Side-chain changes in a minibinder against a Hyphomicrobiales NUDIX hydrolase

The target is a NUDIX hydrolase from Hyphomicrobiales, or possibly one domain of it. The site lies mainly on its C-terminal helices and the loop after them, where hydrophobic side chains sit among polar and charged ones.

Target sequence: MAALPLRLSEAGRPELLVVTSRETRRWIVPKGWPMKGLKDHKAAAIEALEEAGVRGTMLRRAAGHYSYWRRTRTDFRLTDVVAYALKVETVLAEWKEREQREARWANLLDAADLVADPELSTLIVRLPLDAKVMKFLGWKMPG

Starting binder: QRAITEAEREKLRKLTREEAIEVLKEAIEEGDPEIMAELLEIQSKKGQGKIARKLVKKYLKRIMQ

Computed backbone of the complex, before any changes:
Amino acid sequence: MAALPLRLSEAGRPELLVVTSRETRRWIVPKGWPMKGLKDHKAAAIEALEEAGVRGTMLRRAAGHYSYWRRTRTDFRLTDVVAYALKVETVLAEWKEREQREARWANLLDAADLVADPELSTLIVRLPLDAKVMKFLGWKMPG
Amino acid sequence: QRAITEAEREKLRKLTREEAIEVLKEAIEEGDPEIMAELLEIQSKKGQGKIARKLVKKYLKRIMQ
Repeated sequence: MAALPLRLSEAGRPELLVVTSRETRRWIVPKGWPMKGLKDHKAAAIEALEEAGVRGTMLRRAAGHYSYWRRTRTDFRLTDVVAYALKVETVLAEWKEREQREARWANLLDAADLVADPELSTLIVRLPLDAKVMKFLGWKMPG
Repeated sequence: QRAITEAEREKLRKLTREEAIEVLKEAIEEGDPEIMAELLEIQSKKGQGKIARKLVKKYLKRIMQ
């Protein structure tokens, strides 16, 4: 599962927080494995805190999913990730993985260009078209 | 502004790549975000999402300025 950390900029436009992966330094979103006994949106919130230093309100409904090729010791494995929108309310100065990852706020179209995975890029481009996610964030598509 | 029915989703899934791009262009012209979102999802899952993504990004750049 993954978190999509979202905010409105000063200009009132949606932004997404992207982070680099630790080893390959590719632009991704905070993600991790399911946690036993924990709902996936809550697990995604923990990953956002640990990897990107943000907290806020999670939308319980998944915003989408994407697949990517995860490198293992011996091969690549197609890995499905379910993504949940996080309306960021707090940005911390210090967090667990601060020294291991770069973090960047970008408008959604720039974020879609930055991320390494094509399906994640598509999911990000789709976000402004998702009325439930955008209403949750407090943004209205221009009419 | 209406939600897409499952029957409509199934019809969209059966489109060829070329048909889907034409329907997407029509949805962009009409400003129908539900169809745009569905075609983005469908085309991406078929491994055919690059053109759809480019078209929707161009639309979003125009309206979000």

All structures and effects described here come from computation, and none from experiment.

The 65-residue binder docks through helices 3 and 4. Helix 3 lies against target T122, R126 and L129, while helix 4 runs past target V125, L109 and P128 to W139 and M141. Below, R13, P14, H65 and all residues numbered above 100 are the target's, and the rest are the binder's. Each mutant is made from and compared with the reference, meaning the best design so far.

1. V56I/L60A/K61P alters helix 4, where V56 touches target V125, L60 touches L109, V125 and P128, and K61 rests on L109. The predicted outcome is a large loss of binding. No reliable complex emerges to show new contacts. Proline probably disrupts the helix, and alanine may leave a hydrophobic gap.

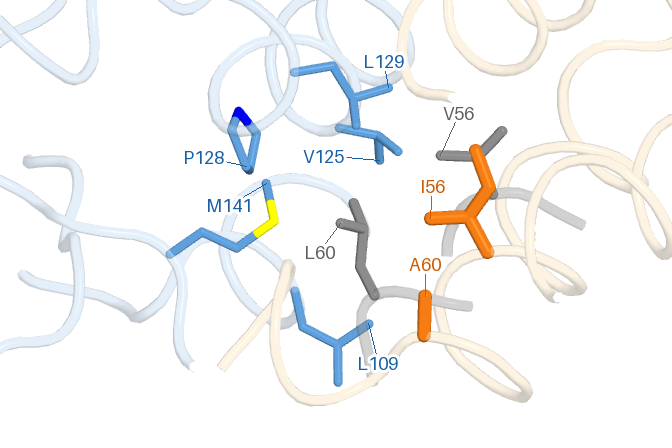
L60A and V56I near target L109, V125 and P128, with old side chains in gray, new ones in orange and target residues in blue. Only one of the repeated predictions is pictured each time, with dashes for its possible hydrogen bonds; the discussion ignores those that don't recur across predictions.

2. R53A/K57M/L60M is also on helix 4. R53 hydrogen-bonds to target T122 and the P118 backbone, K57 forms a salt bridge with D113, and L60 lies against L109, V125 and P128. This mutant is expected to bind far less avidly than the reference. Its placement is uncertain, but stripping away the arginine's hydrogen bonds or reshaping the leucine could be responsible.

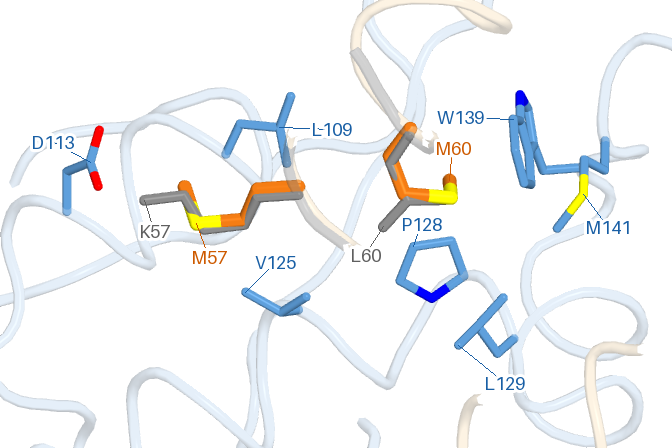
L60M and K57M beside target L109, D113, V125 and P128.

3. S44Q replaces a helix 3 serine that touches target T122. Against the reference, the predicted advantage goes to the mutant. Q44 keeps that contact, adds a hydrogen bond to T122 and reaches E119, so the longer amide side chain seems to span a gap that serine cannot. S44Q is carried forward.

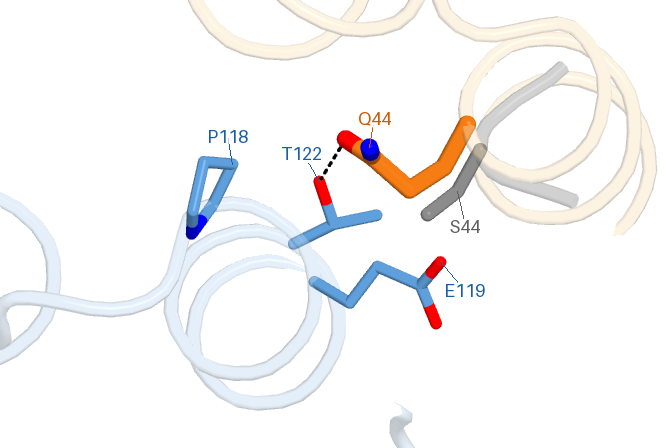
S44Q with target P118, E119 and T122.

4. P33H/K57M/K61R involves P33 on helix 3, which touches target L129, and two helix 4 lysines on L109, with K57 also touching V125 and pairing with D113. The changes help predicted binding, and all three join the reference. H33 adds contact with M141, M57 stays against L109 and V125, and R61 takes over the D113 salt bridge. Giving the hydrophobic surface a methionine while supplying the charge from one turn away plausibly helps, though no change is isolated.

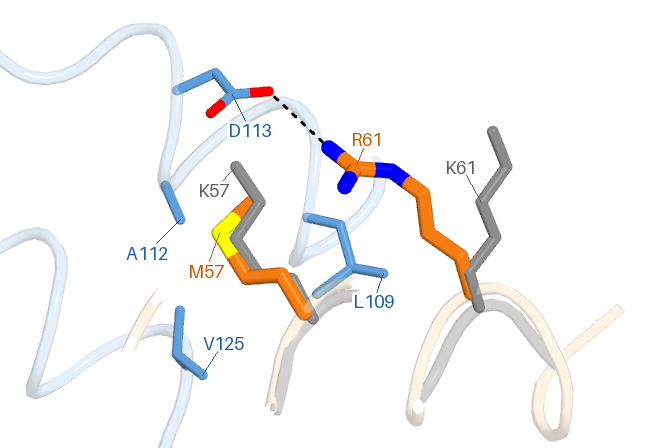
K57M and K61R facing target L109, A112, D113 and V125.

5. E41Q/R53E/I63L changes the helix 3 salt-bridge partner of target R126, the arginine bonded to P118, S121 and T122, and a helix 4 contact with M141. The result is a loss in computed binding. Q41 only hydrogen-bonds to R126, and L63 adds P142. E53 still bonds to S121 and T122 but loses the P118 backbone, which may matter: a carboxylate cannot donate to a carbonyl as arginine can. The bridge from R61 to D113 also disappears.

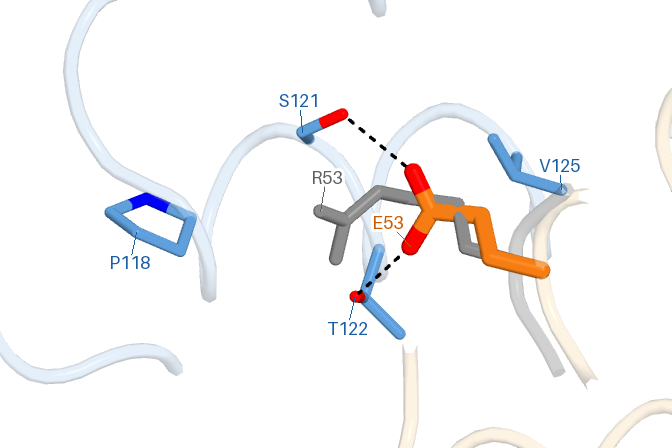
R53E beside target P118, S121, T122 and V125.

6. In E41Y/M57R/Q65E, the old residues are E41 paired with target R126, M57 on L109 and V125, and terminal Q65, whose backbone bonds to R13. The mutant is predicted to bind less tightly than the reference. Y41 contacts target H65 and R126, R57 pairs with D113, and E65 keeps the backbone bond. Those contacts look reasonable and do not clearly explain the loss, although R53 no longer lies snugly against S121 and T122.

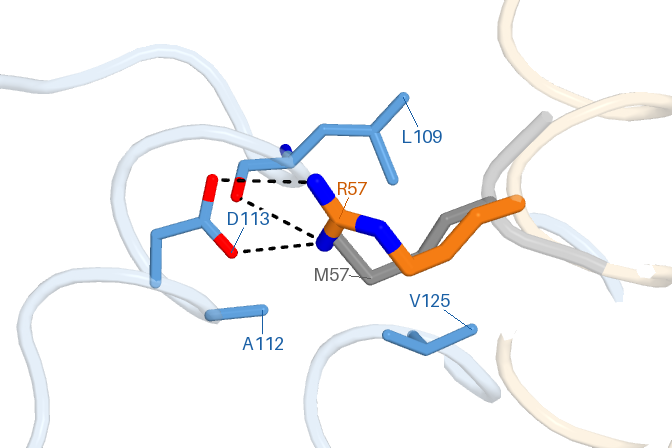
M57R with target L109, A112, D113 and V125.

7. L40M/L60H/R61M replaces L40 on helix 3, which touches target T122 and R126, along with L60 on L109 and P128 and R61 on L109 and D113. The reference has a large advantage in modelled binding. M40 adds V125 and H60 bonds to the V125 backbone, but M61 gives up the salt bridge. Likely costs are that lost charge pair and a polar ring in hydrophobic surroundings.

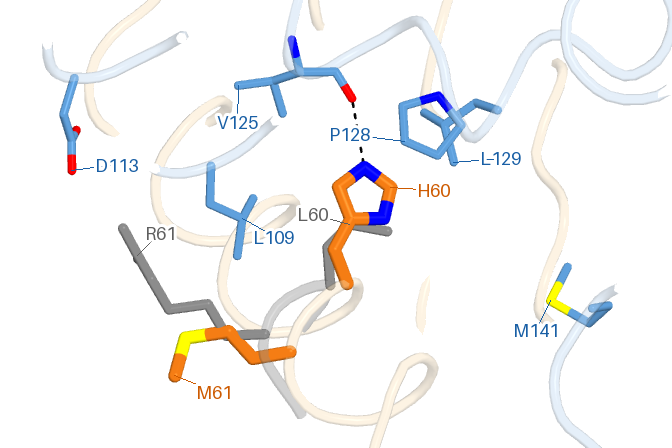
L60H and R61M near target L109, D113, V125 and P128.

8. R53H/V56I/Q65R changes the arginine bonded to target P118, S121 and T122, the valine on V125, and the terminus at R13. Together they badly hurt predicted binding. I56 and R65 keep the old contacts, whereas H53 retains only the T122 hydrogen bond, plus packing against S121 and V125. Histidine is probably too short to stand in for arginine, though the bulkier I56 could contribute.

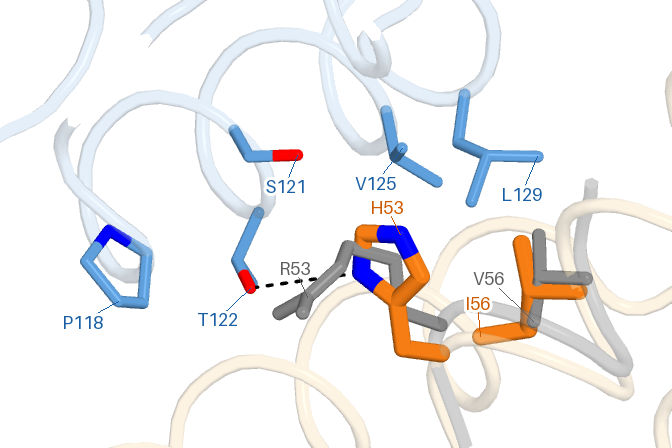
R53H and V56I against target P118, S121, T122 and V125.

9. M36L swaps a helix 3 methionine resting on target L129. The computed outcome is essentially no change in binding, and M36 stays. L36 only grazes L129, while L40 gains V125 and L60 loses P128. Close packing from position 36 seems dispensable, or else these shifts offset one another.

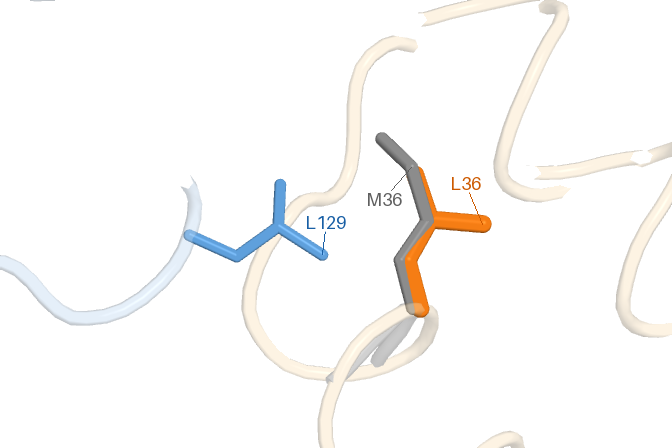
M36L next to target L129.

10. Q44I/K45N/L60M replaces Q44, bonded to target T122, its neighbor K45, which engages target H65 and E119, and L60 on L109 and P128. Binding is expected to be far weaker than for the reference. The complex cannot be modelled with confidence. Isoleucine cannot make the glutamine's hydrogen bond and asparagine cannot form a salt bridge, but L60M, shared with mutant 2, is also a suspect.

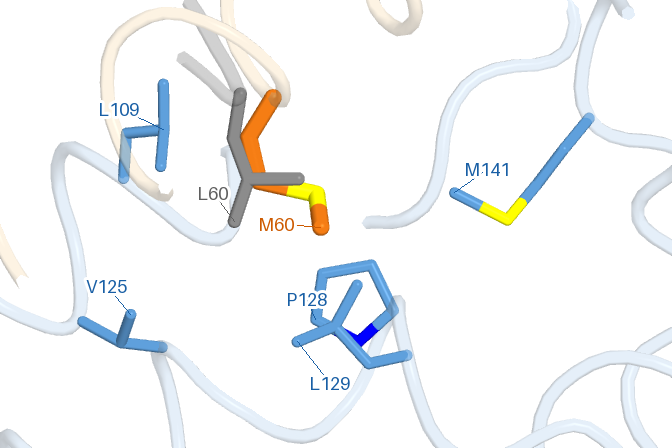
L60M among target L109, V125, P128, L129 and M141.

11. D32N/E41R/I63V changes a loop aspartate with no stable target contact, the glutamate paired with target R126, and the isoleucine on M141. In predicted binding the mutant beats the reference, so all three changes are kept. N32 remains off the interface and V63 still touches M141. R41 lies against R126, putting two positive charges close together, and K45 loses its bonds to target H65 and E119. The contacts do not explain this gain.

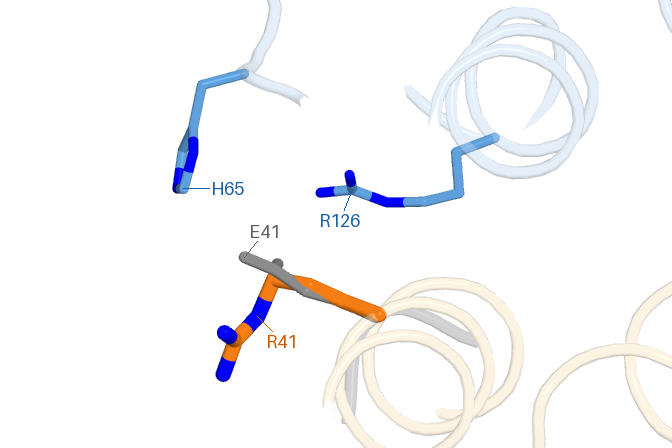
E41R with target H65 and R126.

12. M64W alters the end of helix 4, where methionine nestles among target P14, P128, W139 and M141 and bonds through its backbone to R13. The change hurts modelled binding. W64 keeps R13, P128 and W139 but trades P14 and M141 for L108, L109 and P142. The rigid indole probably cannot settle where the slender, flexible methionine does.

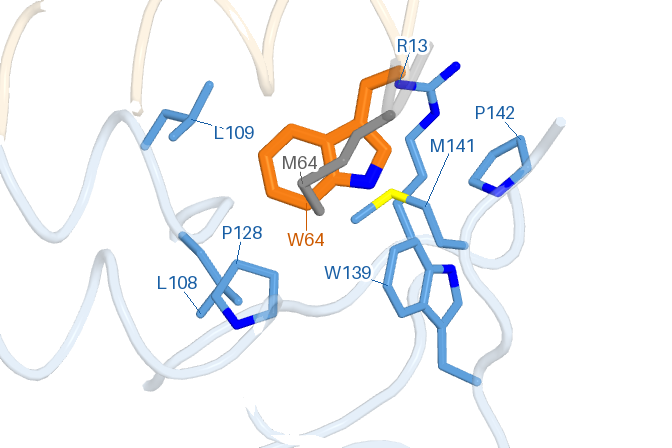
M64W among target R13, L108, L109, P128, W139, M141 and P142.

13. Q65N shortens the binder's last residue, which now only brushes target R13. Predicted engagement is about unchanged, and the reference stands. N65 makes glancing contact with R13 and P142, presumably too little to matter.

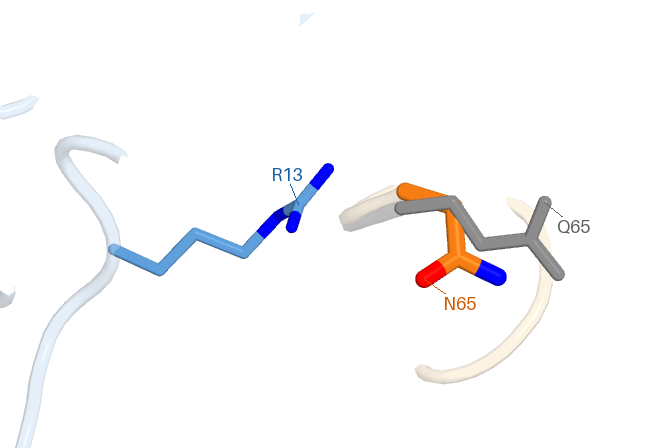
Q65N beside target R13.

14. R17P/I35V/Q65N combines that terminal change near target R13 with changes at R17 on helix 2 and I35 on helix 3, neither in steady contact with the target. The mutant is expected to bind about as avidly as the reference and is not kept. P17 and V35 stay off the interface, and N65 skims R13. The proline may be tolerated because it lies outside the two binding helices.

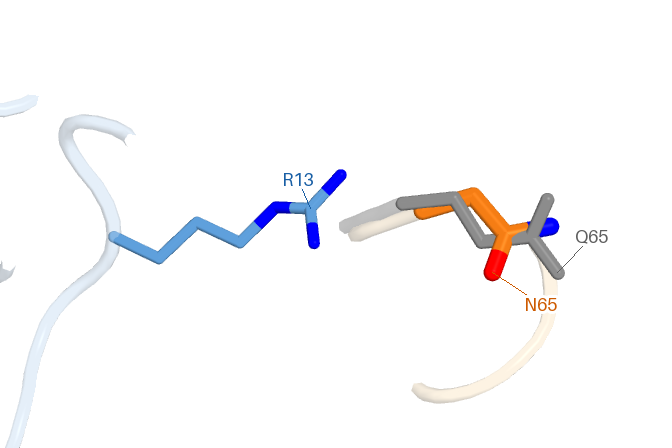
The Q65N change of this mutant, with target R13.

15. E29A removes a helix 2 charge that has no lasting target contact. Against the reference, computed binding is a tie, and E29 stays. A29 has no steady partner either. Q44 loses a contact with P118 and R53 its bond to S121, apparently at little cost.

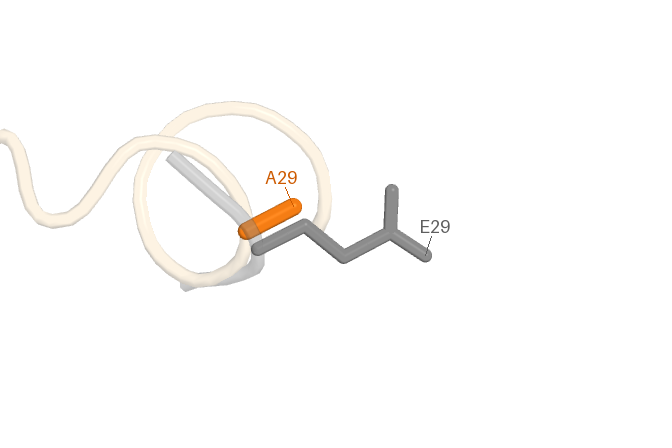
E29A, with no target residue near enough to draw.

16. M36F/L40N/M64V changes M36 on target L129, L40 on T122 and R126, and M64 among P14, P128, W139 and M141. The combination severely hurts predicted binding, and no trustworthy pose is found. Polar N40 and short, branched V64 probably sacrifice packing, while F36 may crowd its neighbors, but their effects cannot be separated.

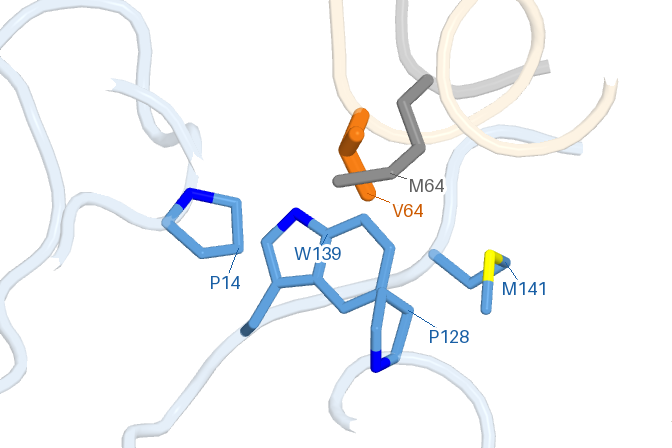
M64V with target P14, P128, W139 and M141.

17. E30Q/I35V/Q65N alters E30 on helix 2 and I35, both without stable target contacts, plus the terminus that grazes target R13. The modelled outcome is no real change in binding, so the reference remains. The new residues have the same minimal contacts, as one might expect of conservative changes at the periphery.

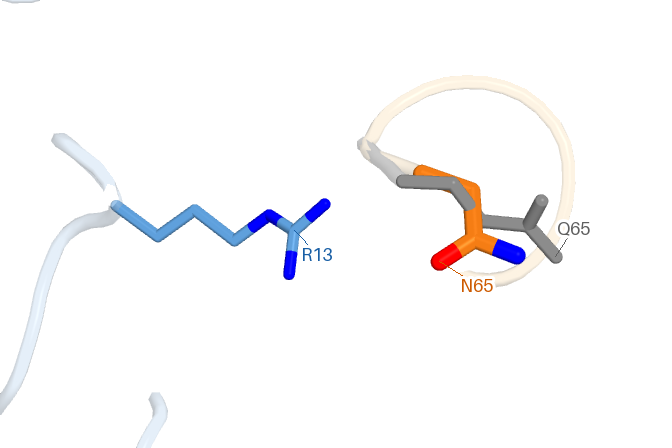
Q65N at the binder's end, near target R13.

18. E30Q/R41V/I51E replaces the arginine lying against target R126, together with E30 and helix 4 residue I51, both off the interface. The mutant is predicted to bind about as well as the reference and is not adopted. V41 still touches R126 without the like charge, and Q30 and E51 gain no partners. R53 loses its S121 bond and V125 contact, which might offset any relief of repulsion.

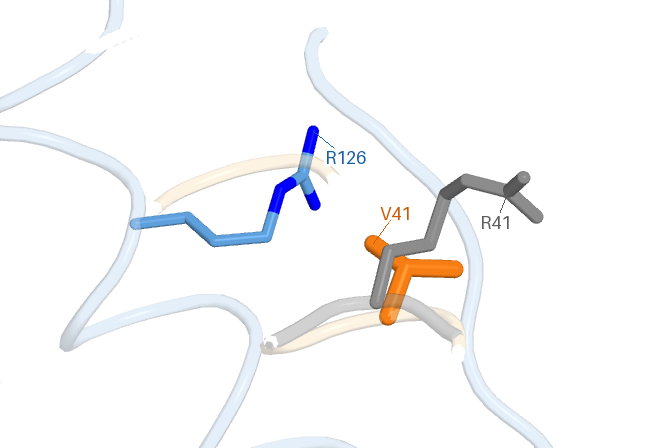
R41V beside target R126.

The best design overall is mutant 11, which carries D32N/P33H/E41R/S44Q/K57M/K61R/I63V, accumulated through mutants 3, 4 and 11. It is predicted to bind far better than the start, with a confidently modelled interface.

Final binder: QRAITEAEREKLRKLTREEAIEVLKEAIEEGNHEIMAELLRIQQKKGQGKIARKLVMKYLRRVMQ

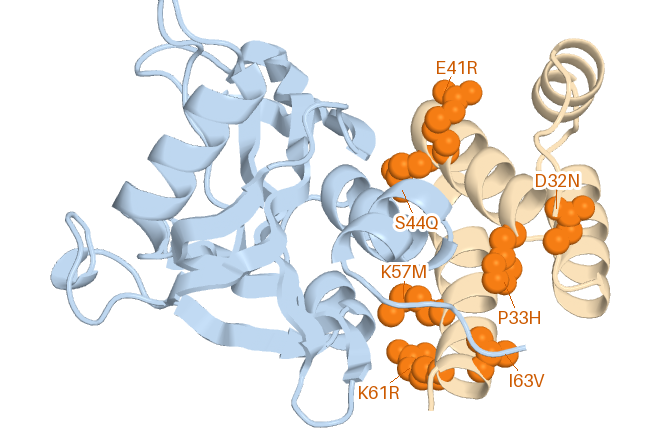
The whole final complex, with the target in pale blue, the binder in pale orange and side chains that differ from the start as orange spheres.

For this target, the predictions favor a hydrophobic face on helix 4 with long hydrogen-bonding side chains beside it. Binder V56, M57 and L60 cover target V125, L109 and P128, V63 meets M141, and a flexible M64 fits among P14, P128, W139 and M141. On helix 3, H33, M36 and A37 cover target L129, while L40 lies against T122 and R126. The polar stretch from target P118 to T122 is best served by R53 and Q44, and Q44 is the only gain traced to a single change. H33, M57 and R61 are favored as a group, as are N32, R41 and V63.

The predictions leave some freedom at binder positions 36 and 65, and position 41 does not appear to need a salt bridge with target R126. They disfavor tryptophan at 64, and every mutant that replaces R53 or L60 loses predicted binding, although always alongside other changes. On similarly mixed evidence, avoid proline within helix 4, a polar residue at 40 and a nonpolar one at 44.